Side-chain swaps in a minibinder for aspartate 1-decarboxylase

The target is bacterial aspartate 1-decarboxylase.

Target sequence: MLIRVCMAKIHRATVTQAELNYVGSITIDEDLLDASGMKPFQYVNITNISNAVFWQTYIMPGKRGEGTICLNGPPARLFQKGDKIIILAEAWLEPSELKDLNPVVVFVDDRNKVTEVKKHKAISN

Starting binder sequence: SERRKEILIQIAQMIEYYADKNGVDEDEMARGVAKFAKAYSEGASDEELLALLPKNMPEDAKREFLAPIKHPLDELAND

Predicted starting complex, target first:
Amino acid sequence: MLIRVCMAKIHRATVTQAELNYVGSITIDEDLLDASGMKPFQYVNITNISNAVFWQTYIMPGKRGEGTICLNGPPARLFQKGDKIIILAEAWLEPSELKDLNPVVVFVDDRNKVTEVKKHKAISN
Amino acid sequence: SERRKEILIQIAQMIEYYADKNGVDEDEMARGVAKFAKAYSEGASDEELLALLPKNMPEDAKREFLAPIKHPLDELAND
């Protein structure tokens, strides 16, 4: 039986661009992907803290070091430059795999540069 | 449908990304993925699926491709 768990989060990132004329996706700087363990084309949940909007789409890799967080396609109407968002990656796993899950939370500054990475064990005694 | 069109664009983006990242000819990658998609819909094992990707693509790169491609392929089957 699979359970749905949080595997990674990028906390309070800043939207840098909204691009309406594109297929629905989110472009994320590869530095943030590296830090979080999120992968290109992985589906993520996006919560817009600024307006409480929720969206779900897949990741496109952004040029490393530019701090890009771009909402492409239809979500570009629901996000704007400067909005603060939470990007959450989920996984489906067997409960026996929880011992190997180390959820990652990435904290960033206003330029989307990593300031802290917290790694947790999903289970403890 | 519009959903199916978006899924096909996503698959094309994946083909372009993984071909470029691994130095694989994009047309060869596209042909391999077409065979992969057909075999996946027919219930092929992961090892059978990996064997359909270009031979000059590294094995670890093939495995990186395997998991994310299943989602849009499942969406195509359900559309």

Every structure here is generated by a model, and every effect on binding is predicted by scoring those structures rather than measured.

Q: Glu6, in the binder's first helix, rests against target Val23. How does E6Y compare with the starting design, the initial incumbent?

A: It scores below the incumbent. The candidate has no reliable placement on the target, so its contacts cannot explain why.

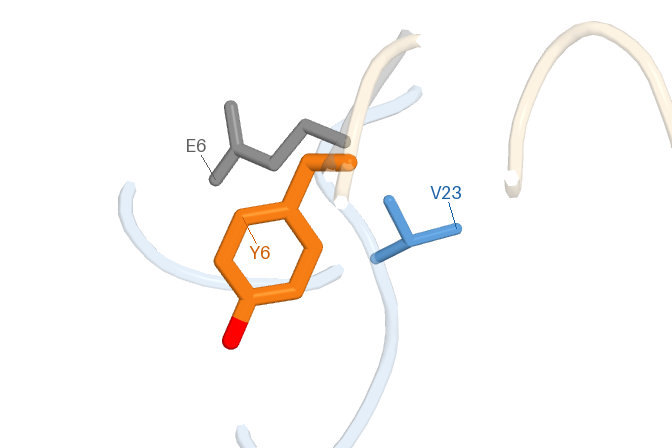
E6Y is overlaid on the earlier pose beside target Val23, with the old side chain gray, the new one orange and the target blue. Each close-up shows one of several predicted models, with close polar atoms joined by dashes; a bond that most other predictions lack is treated as absent in the text.

Q: Binder His71, in the fourth helix, lies against target Tyr43. What does H71Q do?

A: The score is about level, and the incumbent stays. Glutamine also reaches Tyr43, suggesting that this contact does not require a ring.

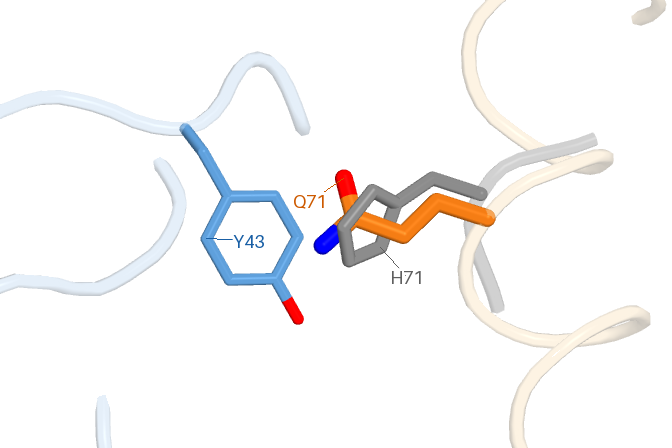
H71Q is shown with target Tyr43.

Q: In the binder, Glu2 has no lasting target contact, Ile9 touches target Val23, and Pro68, in the fourth helix, grazes target Phe41. How does E2Q+I9V+P68I fare?

A: It ranks about the same and is not kept. Gln2 stays free, Val9 still meets Val23, and Ile68 settles against Phe41, while binder Tyr18 loses that ring. The gain and loss may cancel.

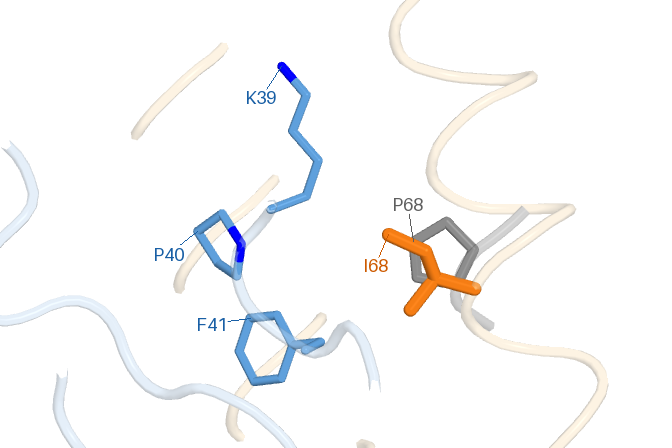
P68I is shown with target Lys39, Pro40 and Phe41.

Q: Glu64, in the binder's fourth helix, makes no consistent contact with the target. What follows from E64V?

A: The candidate is predicted to bind more weakly, and its position is uncertain. With no steady contact to lose, the cause is unclear.

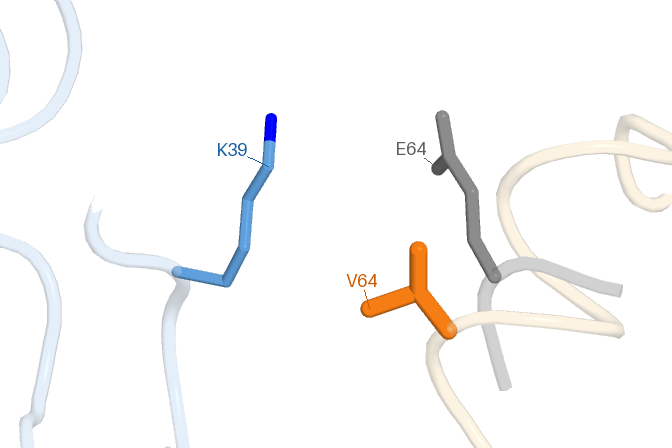
E64V is overlaid on the earlier pose near target Lys39.

Q: Binder Leu8 has no regular target partner, Gln10 hydrogen-bonds to target Tyr43 and leans on target Tyr58, and His71 touches Tyr43. What about L8E+Q10I+H71R?

A: The modelled interaction is essentially unchanged, so the incumbent remains. Glu8 finds no partner, Arg71 lies against Tyr43, and Ile10 keeps the Tyr58 contact. The hydrogen bond is gone, since isoleucine has no polar side-chain group, but this combination tolerates the loss.

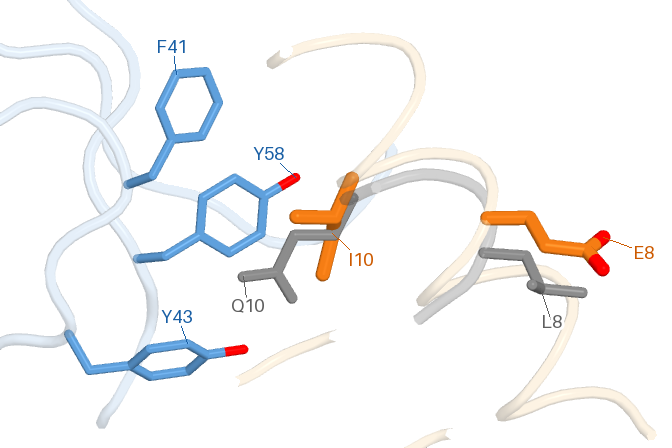
Q10I and L8E are shown with target Phe41, Tyr43 and Tyr58.

Q: Gln13, in the binder's first helix, contacts target Phe41, Tyr58 and Met60 and hydrogen-bonds to Tyr58. How does Q13V rank?

A: It ranks worse, with no dependable binding arrangement. Valine may be too short to reach these residues, and its branching near the backbone is poorly suited to a helix.

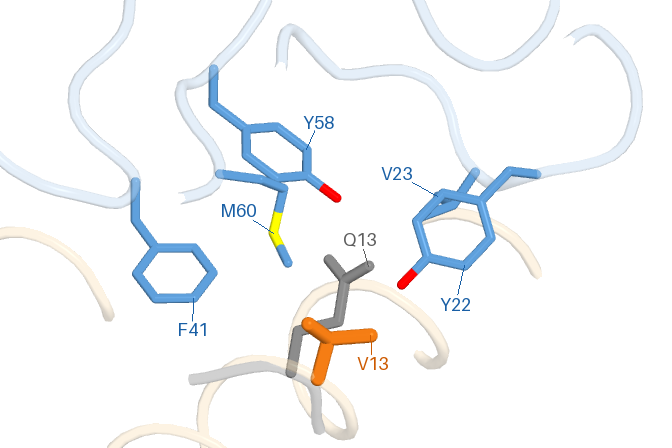
Q13V is shown with target Tyr22, Val23, Phe41, Tyr58 and Met60.

Q: Asp20, also in the binder's first helix, has no steady target contact. What is the effect of D20K?

A: The candidate is inferior by the score and cannot be placed with confidence. Reversing a charge can disturb a binder's own surface interactions, but the contacts offer no explanation here.

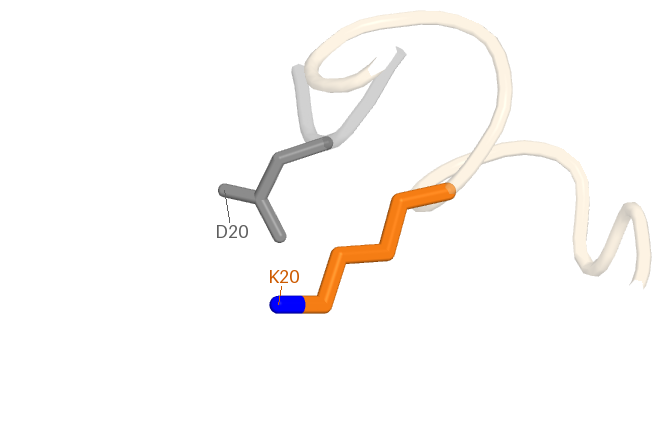
D20K is overlaid on the earlier pose, with no target residue near enough to draw.

Q: Binder Gln10 hydrogen-bonds to target Tyr43 and touches target Tyr58. What does Q10I do alone?

A: The modelled interaction gets weaker, and the pose becomes uncertain. Losing the hydrogen bond may matter when nothing else changes, although the same swap was tolerated beside L8E and H71R. Its effect evidently depends on context.

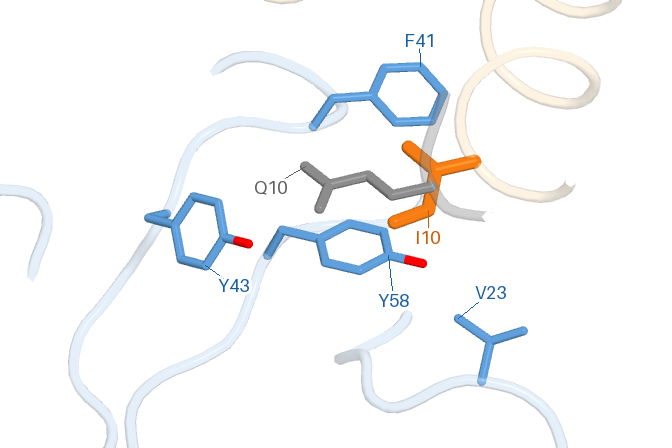
Q10I is shown with target Val23, Phe41, Tyr43 and Tyr58.

Q: Binder Met14 touches target Phe41, Tyr17 covers target Pro40, Phe41 and Pro61, and His71 meets target Tyr43. How does M14W+Y17L+H71K compare?

A: It scores below the incumbent and finds no convincing fit. Tryptophan could crowd Phe41, and leucine lacks the flat face that tyrosine offers to prolines, but no one swap can be blamed.

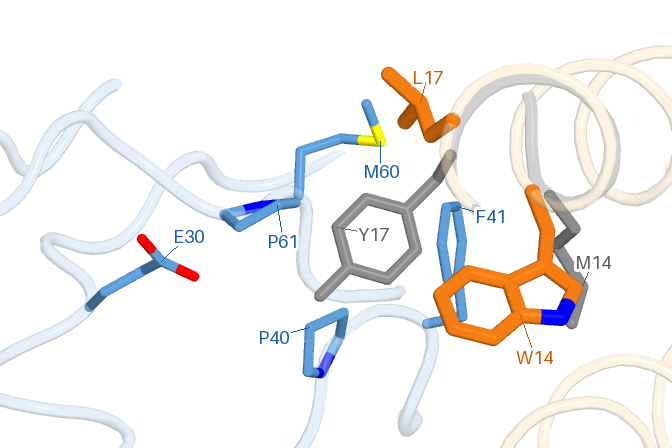
Y17L and M14W are overlaid on the earlier pose with target Glu30, Pro40, Phe41, Met60 and Pro61.

Q: Binder Gln10 hydrogen-bonds to target Tyr43, Gln13 hydrogen-bonds to target Tyr58 beside Phe41 and Met60, and Pro68 skims Phe41. What happens with Q10I+Q13K+P68I?

A: This candidate is predicted to bind far more tightly and becomes the incumbent, carrying all three swaps forward. Ile10 contacts target Val23 and Tyr58. Lys13 lies along target Tyr22, Val23, Phe41 and Met60 and hydrogen-bonds to Tyr22. Ile68 meets target Lys39 and Phe41.

Elsewhere, binder Glu6 gains a hydrogen bond to the backbone of target Gly24, binder Tyr17 gains one to target Glu30, and binder Glu64 reaches Lys39, while binder Tyr18 leaves Phe41. The isoleucines and lysine's long carbon chain probably cover this largely nonpolar surface better. The credit belongs to the combination, since Q10I alone ranked worse and the other swaps have not been isolated.

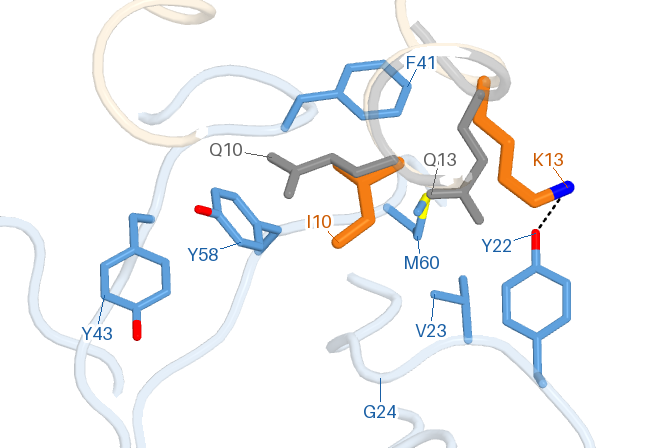
Q13K and Q10I are shown with target Tyr22, Val23, Phe41, Tyr43, Tyr58 and Met60.

Q: Binder His71 now touches target Tyr43 and Tyr58 and hydrogen-bonds to Tyr58. What does H71Q do in this setting?

A: The score barely moves, and histidine stays. Gln71 contacts both rings without the hydrogen bond, which therefore seems to contribute little.

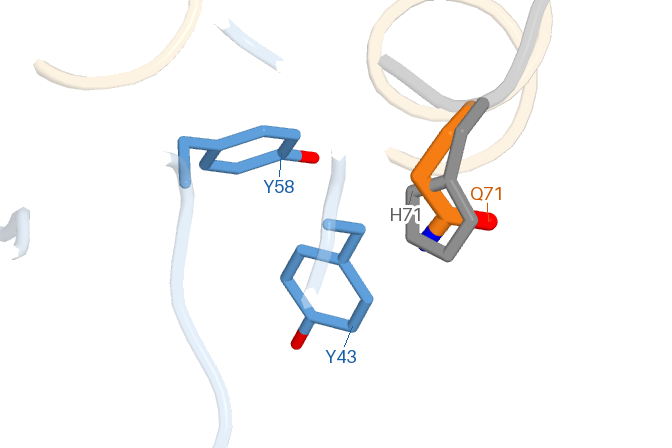
H71Q is shown with target Tyr43 and Tyr58.

Q: Binder Lys13 hydrogen-bonds to target Tyr22 and also touches Val23, Phe41 and Met60. How does K13L fare?

A: It is roughly tied with the incumbent and is not adopted. Leu13 keeps only Phe41 and Met60, and binder Tyr17 loses its bond to target Glu30. Nonpolar contact here appears to matter more than the positive charge or either hydrogen bond.

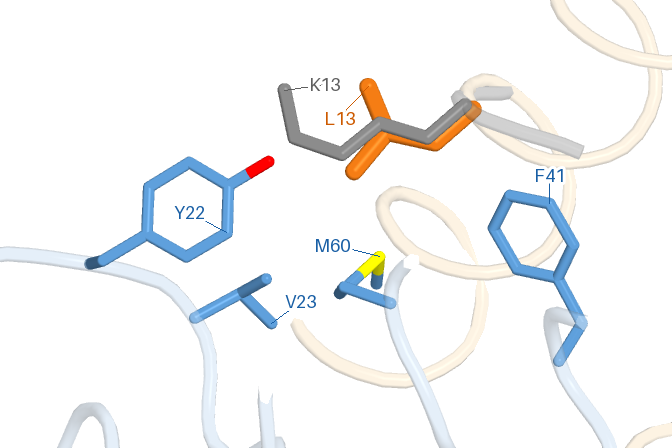
K13L is shown with target Tyr22, Val23, Phe41 and Met60.

Q: Ile9, in the binder's first helix, sits against target Val23. What does I9V change?

A: Predicted binding holds about steady, and the incumbent stands. Valine still reaches Val23, so isoleucine's extra carbon seems dispensable.

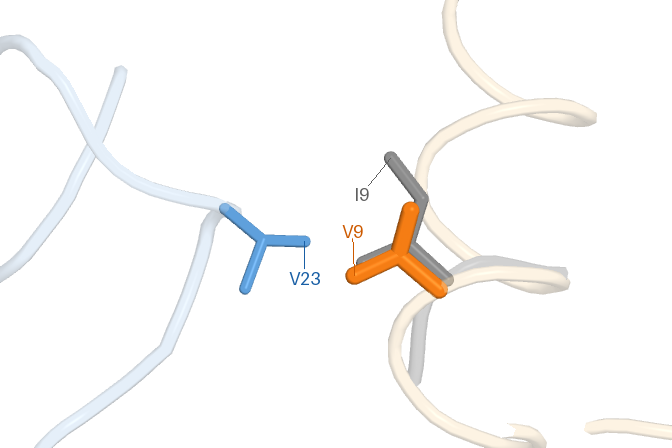
I9V is shown with target Val23.

Q: Binder Ile10 contacts target Val23 and Tyr58. How does I10Y score?

A: It scores far below the incumbent, and the model cannot settle on a placement. A large, rigid ring with a polar tip may not fit the space that isoleucine occupies.

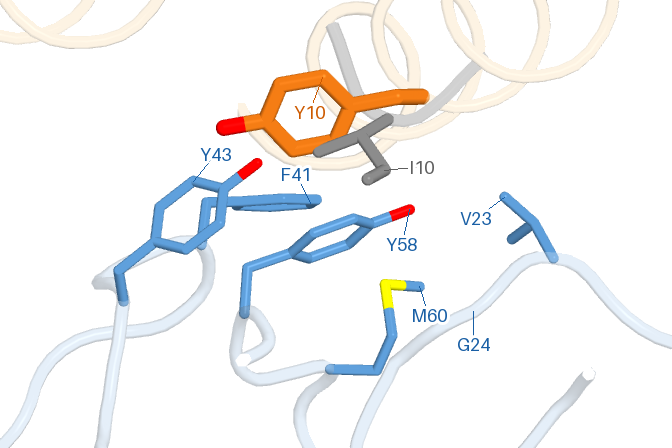
I10Y is shown with target Val23, Gly24, Phe41, Tyr43, Tyr58 and Met60.

Q: At that same binder position, touching target Val23 and Tyr58, what does I10V do?

A: The modelled interaction gets much weaker, again without a trustworthy pose. Valine is just one carbon smaller, yet may leave a gap. Together with the tyrosine result, this suggests that position 10 is much more sensitive to fit than position 9.

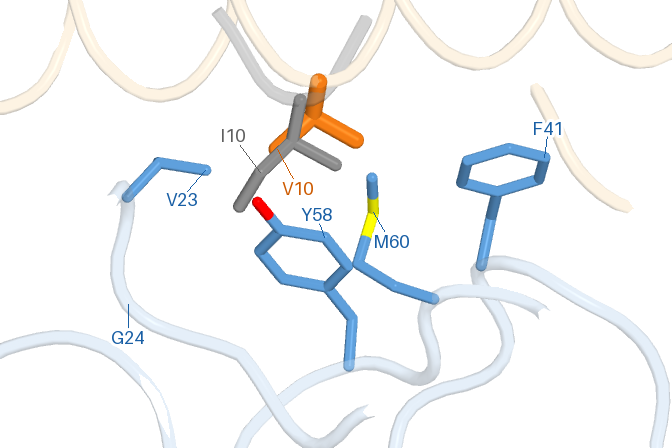
I10V is shown with target Val23, Gly24, Phe41, Tyr58 and Met60.

Q: Binder Lys13 spans target Tyr22, Val23, Phe41 and Met60, Glu64 forms a salt bridge with target Lys39, and Ile68 touches Lys39 and Phe41. How does K13Q+E64K+I68T rank?

A: It ranks far worse and has no reliable pose. Lys64 could repel Lys39, while glutamine and threonine offer less nonpolar surface near Phe41. These possible costs cannot be separated.

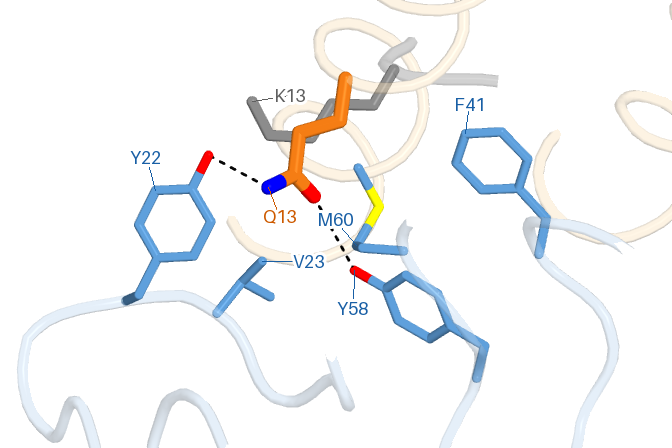
K13Q is shown with target Tyr22, Val23, Phe41, Tyr58 and Met60.

Q: Binder Lys13 hydrogen-bonds to target Tyr22 beside Val23, Phe41 and Met60. In the fourth helix, Pro72 rests on target Tyr58 and Glu75 hydrogen-bonds to it. What comes of K13M+P72N+E75Y?

A: The candidate is markedly inferior by the score, and the binder shifts. Met13 contacts Phe41, Tyr58 and Met60. Asn72 hydrogen-bonds to the Phe41 backbone and touches target Tyr43, and Tyr75 meets Tyr43 and target Gln56. However, the binder loses the bonds from Glu6 to target Gly24 and from His71 to Tyr58, along with Ile10's contact with Val23.

The new contacts apparently do not repay the displacement. Since leucine was tolerated at 13, the swaps at 72 and 75 are plausible causes, though neither is tested alone.

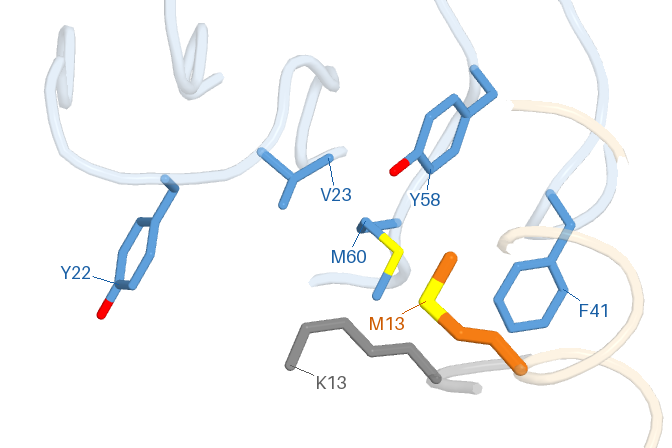
K13M is shown with target Tyr22, Val23, Phe41, Tyr58 and Met60.

Q: Binder Glu6 touches target Val23 and now hydrogen-bonds to the backbone of target Gly24. What does E6Y do to this incumbent?

A: The candidate scores above it and takes its place. Tyr6 keeps the backbone bond, lies against Val23, Gly24 and target Tyr58, and hydrogen-bonds to target Thr57. Binder Ile7 gains Tyr58 and binder Ile68 gains target Gln42, while Ile10 loses Val23.

The ring likely adds packing while its hydroxyl preserves hydrogen bonding. The same swap ranked worse in the starting design, so it seems to need the interface established by Q10I+Q13K+P68I.

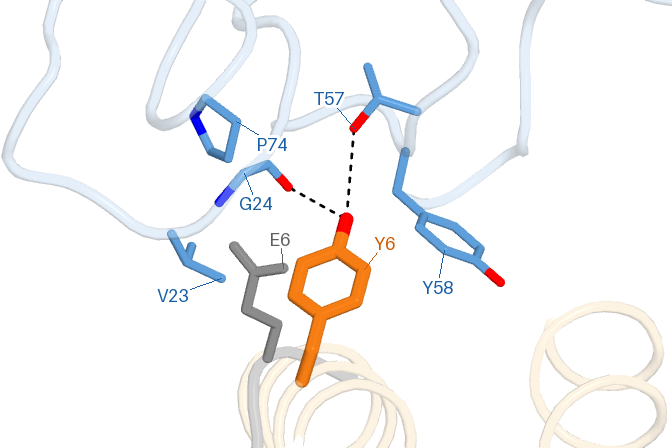
E6Y is shown with target Val23, Gly24, Thr57, Tyr58 and Pro74.

Q: Binder Glu64 lies against target Lys39 and forms a salt bridge with it. How does E64V compare now?

A: It is predicted to bind more tightly and becomes the incumbent. Val64 still touches Lys39, and binder Tyr18 gains a hydrogen bond to the backbone of target Pro40, while binder Lys13 loses its bond to target Tyr22.

An exposed salt bridge often contributes little, and valine may suit the carbon chain of Lys39. That could explain why the swap helps here but not in the starting design, where position 64 had no steady partner.

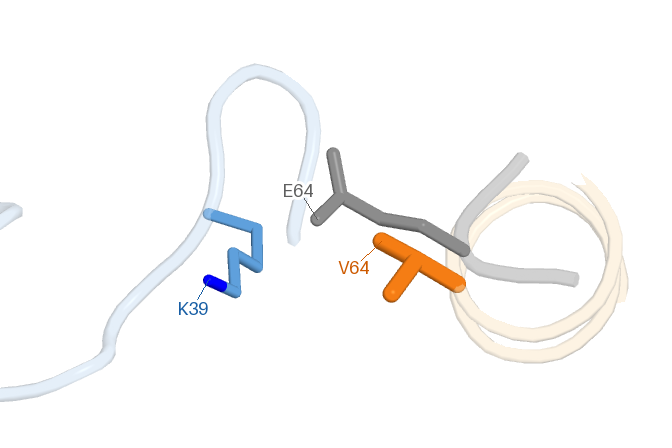
E64V is shown with target Lys39.

This incumbent is the best design overall. It carries E6Y+Q10I+Q13K+E64V+P68I, ranks far better than the start and has a confidently predicted interface.

Final binder sequence: SERRKYILIIIAKMIEYYADKNGVDEDEMARGVAKFAKAYSEGASDEELLALLPKNMPEDAKRVFLAIIKHPLDELAND

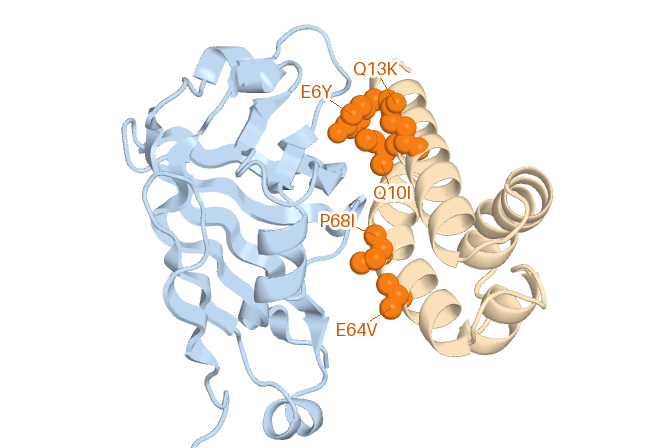
The whole final complex is shown with the target pale blue, the binder pale orange and the side chains that differ from the start as orange spheres.

The predictions favor close, largely nonpolar coverage of target Val23, Phe41, Tyr58 and Met60. In the binder's first helix, that means isoleucine at 10 and a side chain with nonpolar reach, such as lysine or leucine, at 13. Once these and Ile68 are in place, tyrosine is favored at 6, against the target's Val23 and Gly24. Binder Ile7 adds contact with Tyr58, Met14 and Tyr17 cover Phe41, and Tyr17 and Tyr18 hydrogen-bond to target Glu30 and the Pro40 backbone, respectively.

In the fourth helix, the predictions favor valine at 64 and isoleucine at 68 against target Lys39, with Ile68 extending to Phe41 and Gln42. Binder Pro72 and Glu75 are best left beside Tyr58, while position 71 accepts histidine or glutamine against target Tyr43.

They disfavor valine or tyrosine at binder position 10 and, in the starting design, valine at 13 and lysine at 20. Lysine at 64 with threonine at 68 is suspect, though tested only with another swap. Several hydrogen bonds and a salt bridge appear expendable, so the predictions favor fit over any one polar contact, with each swap judged alongside its neighbors.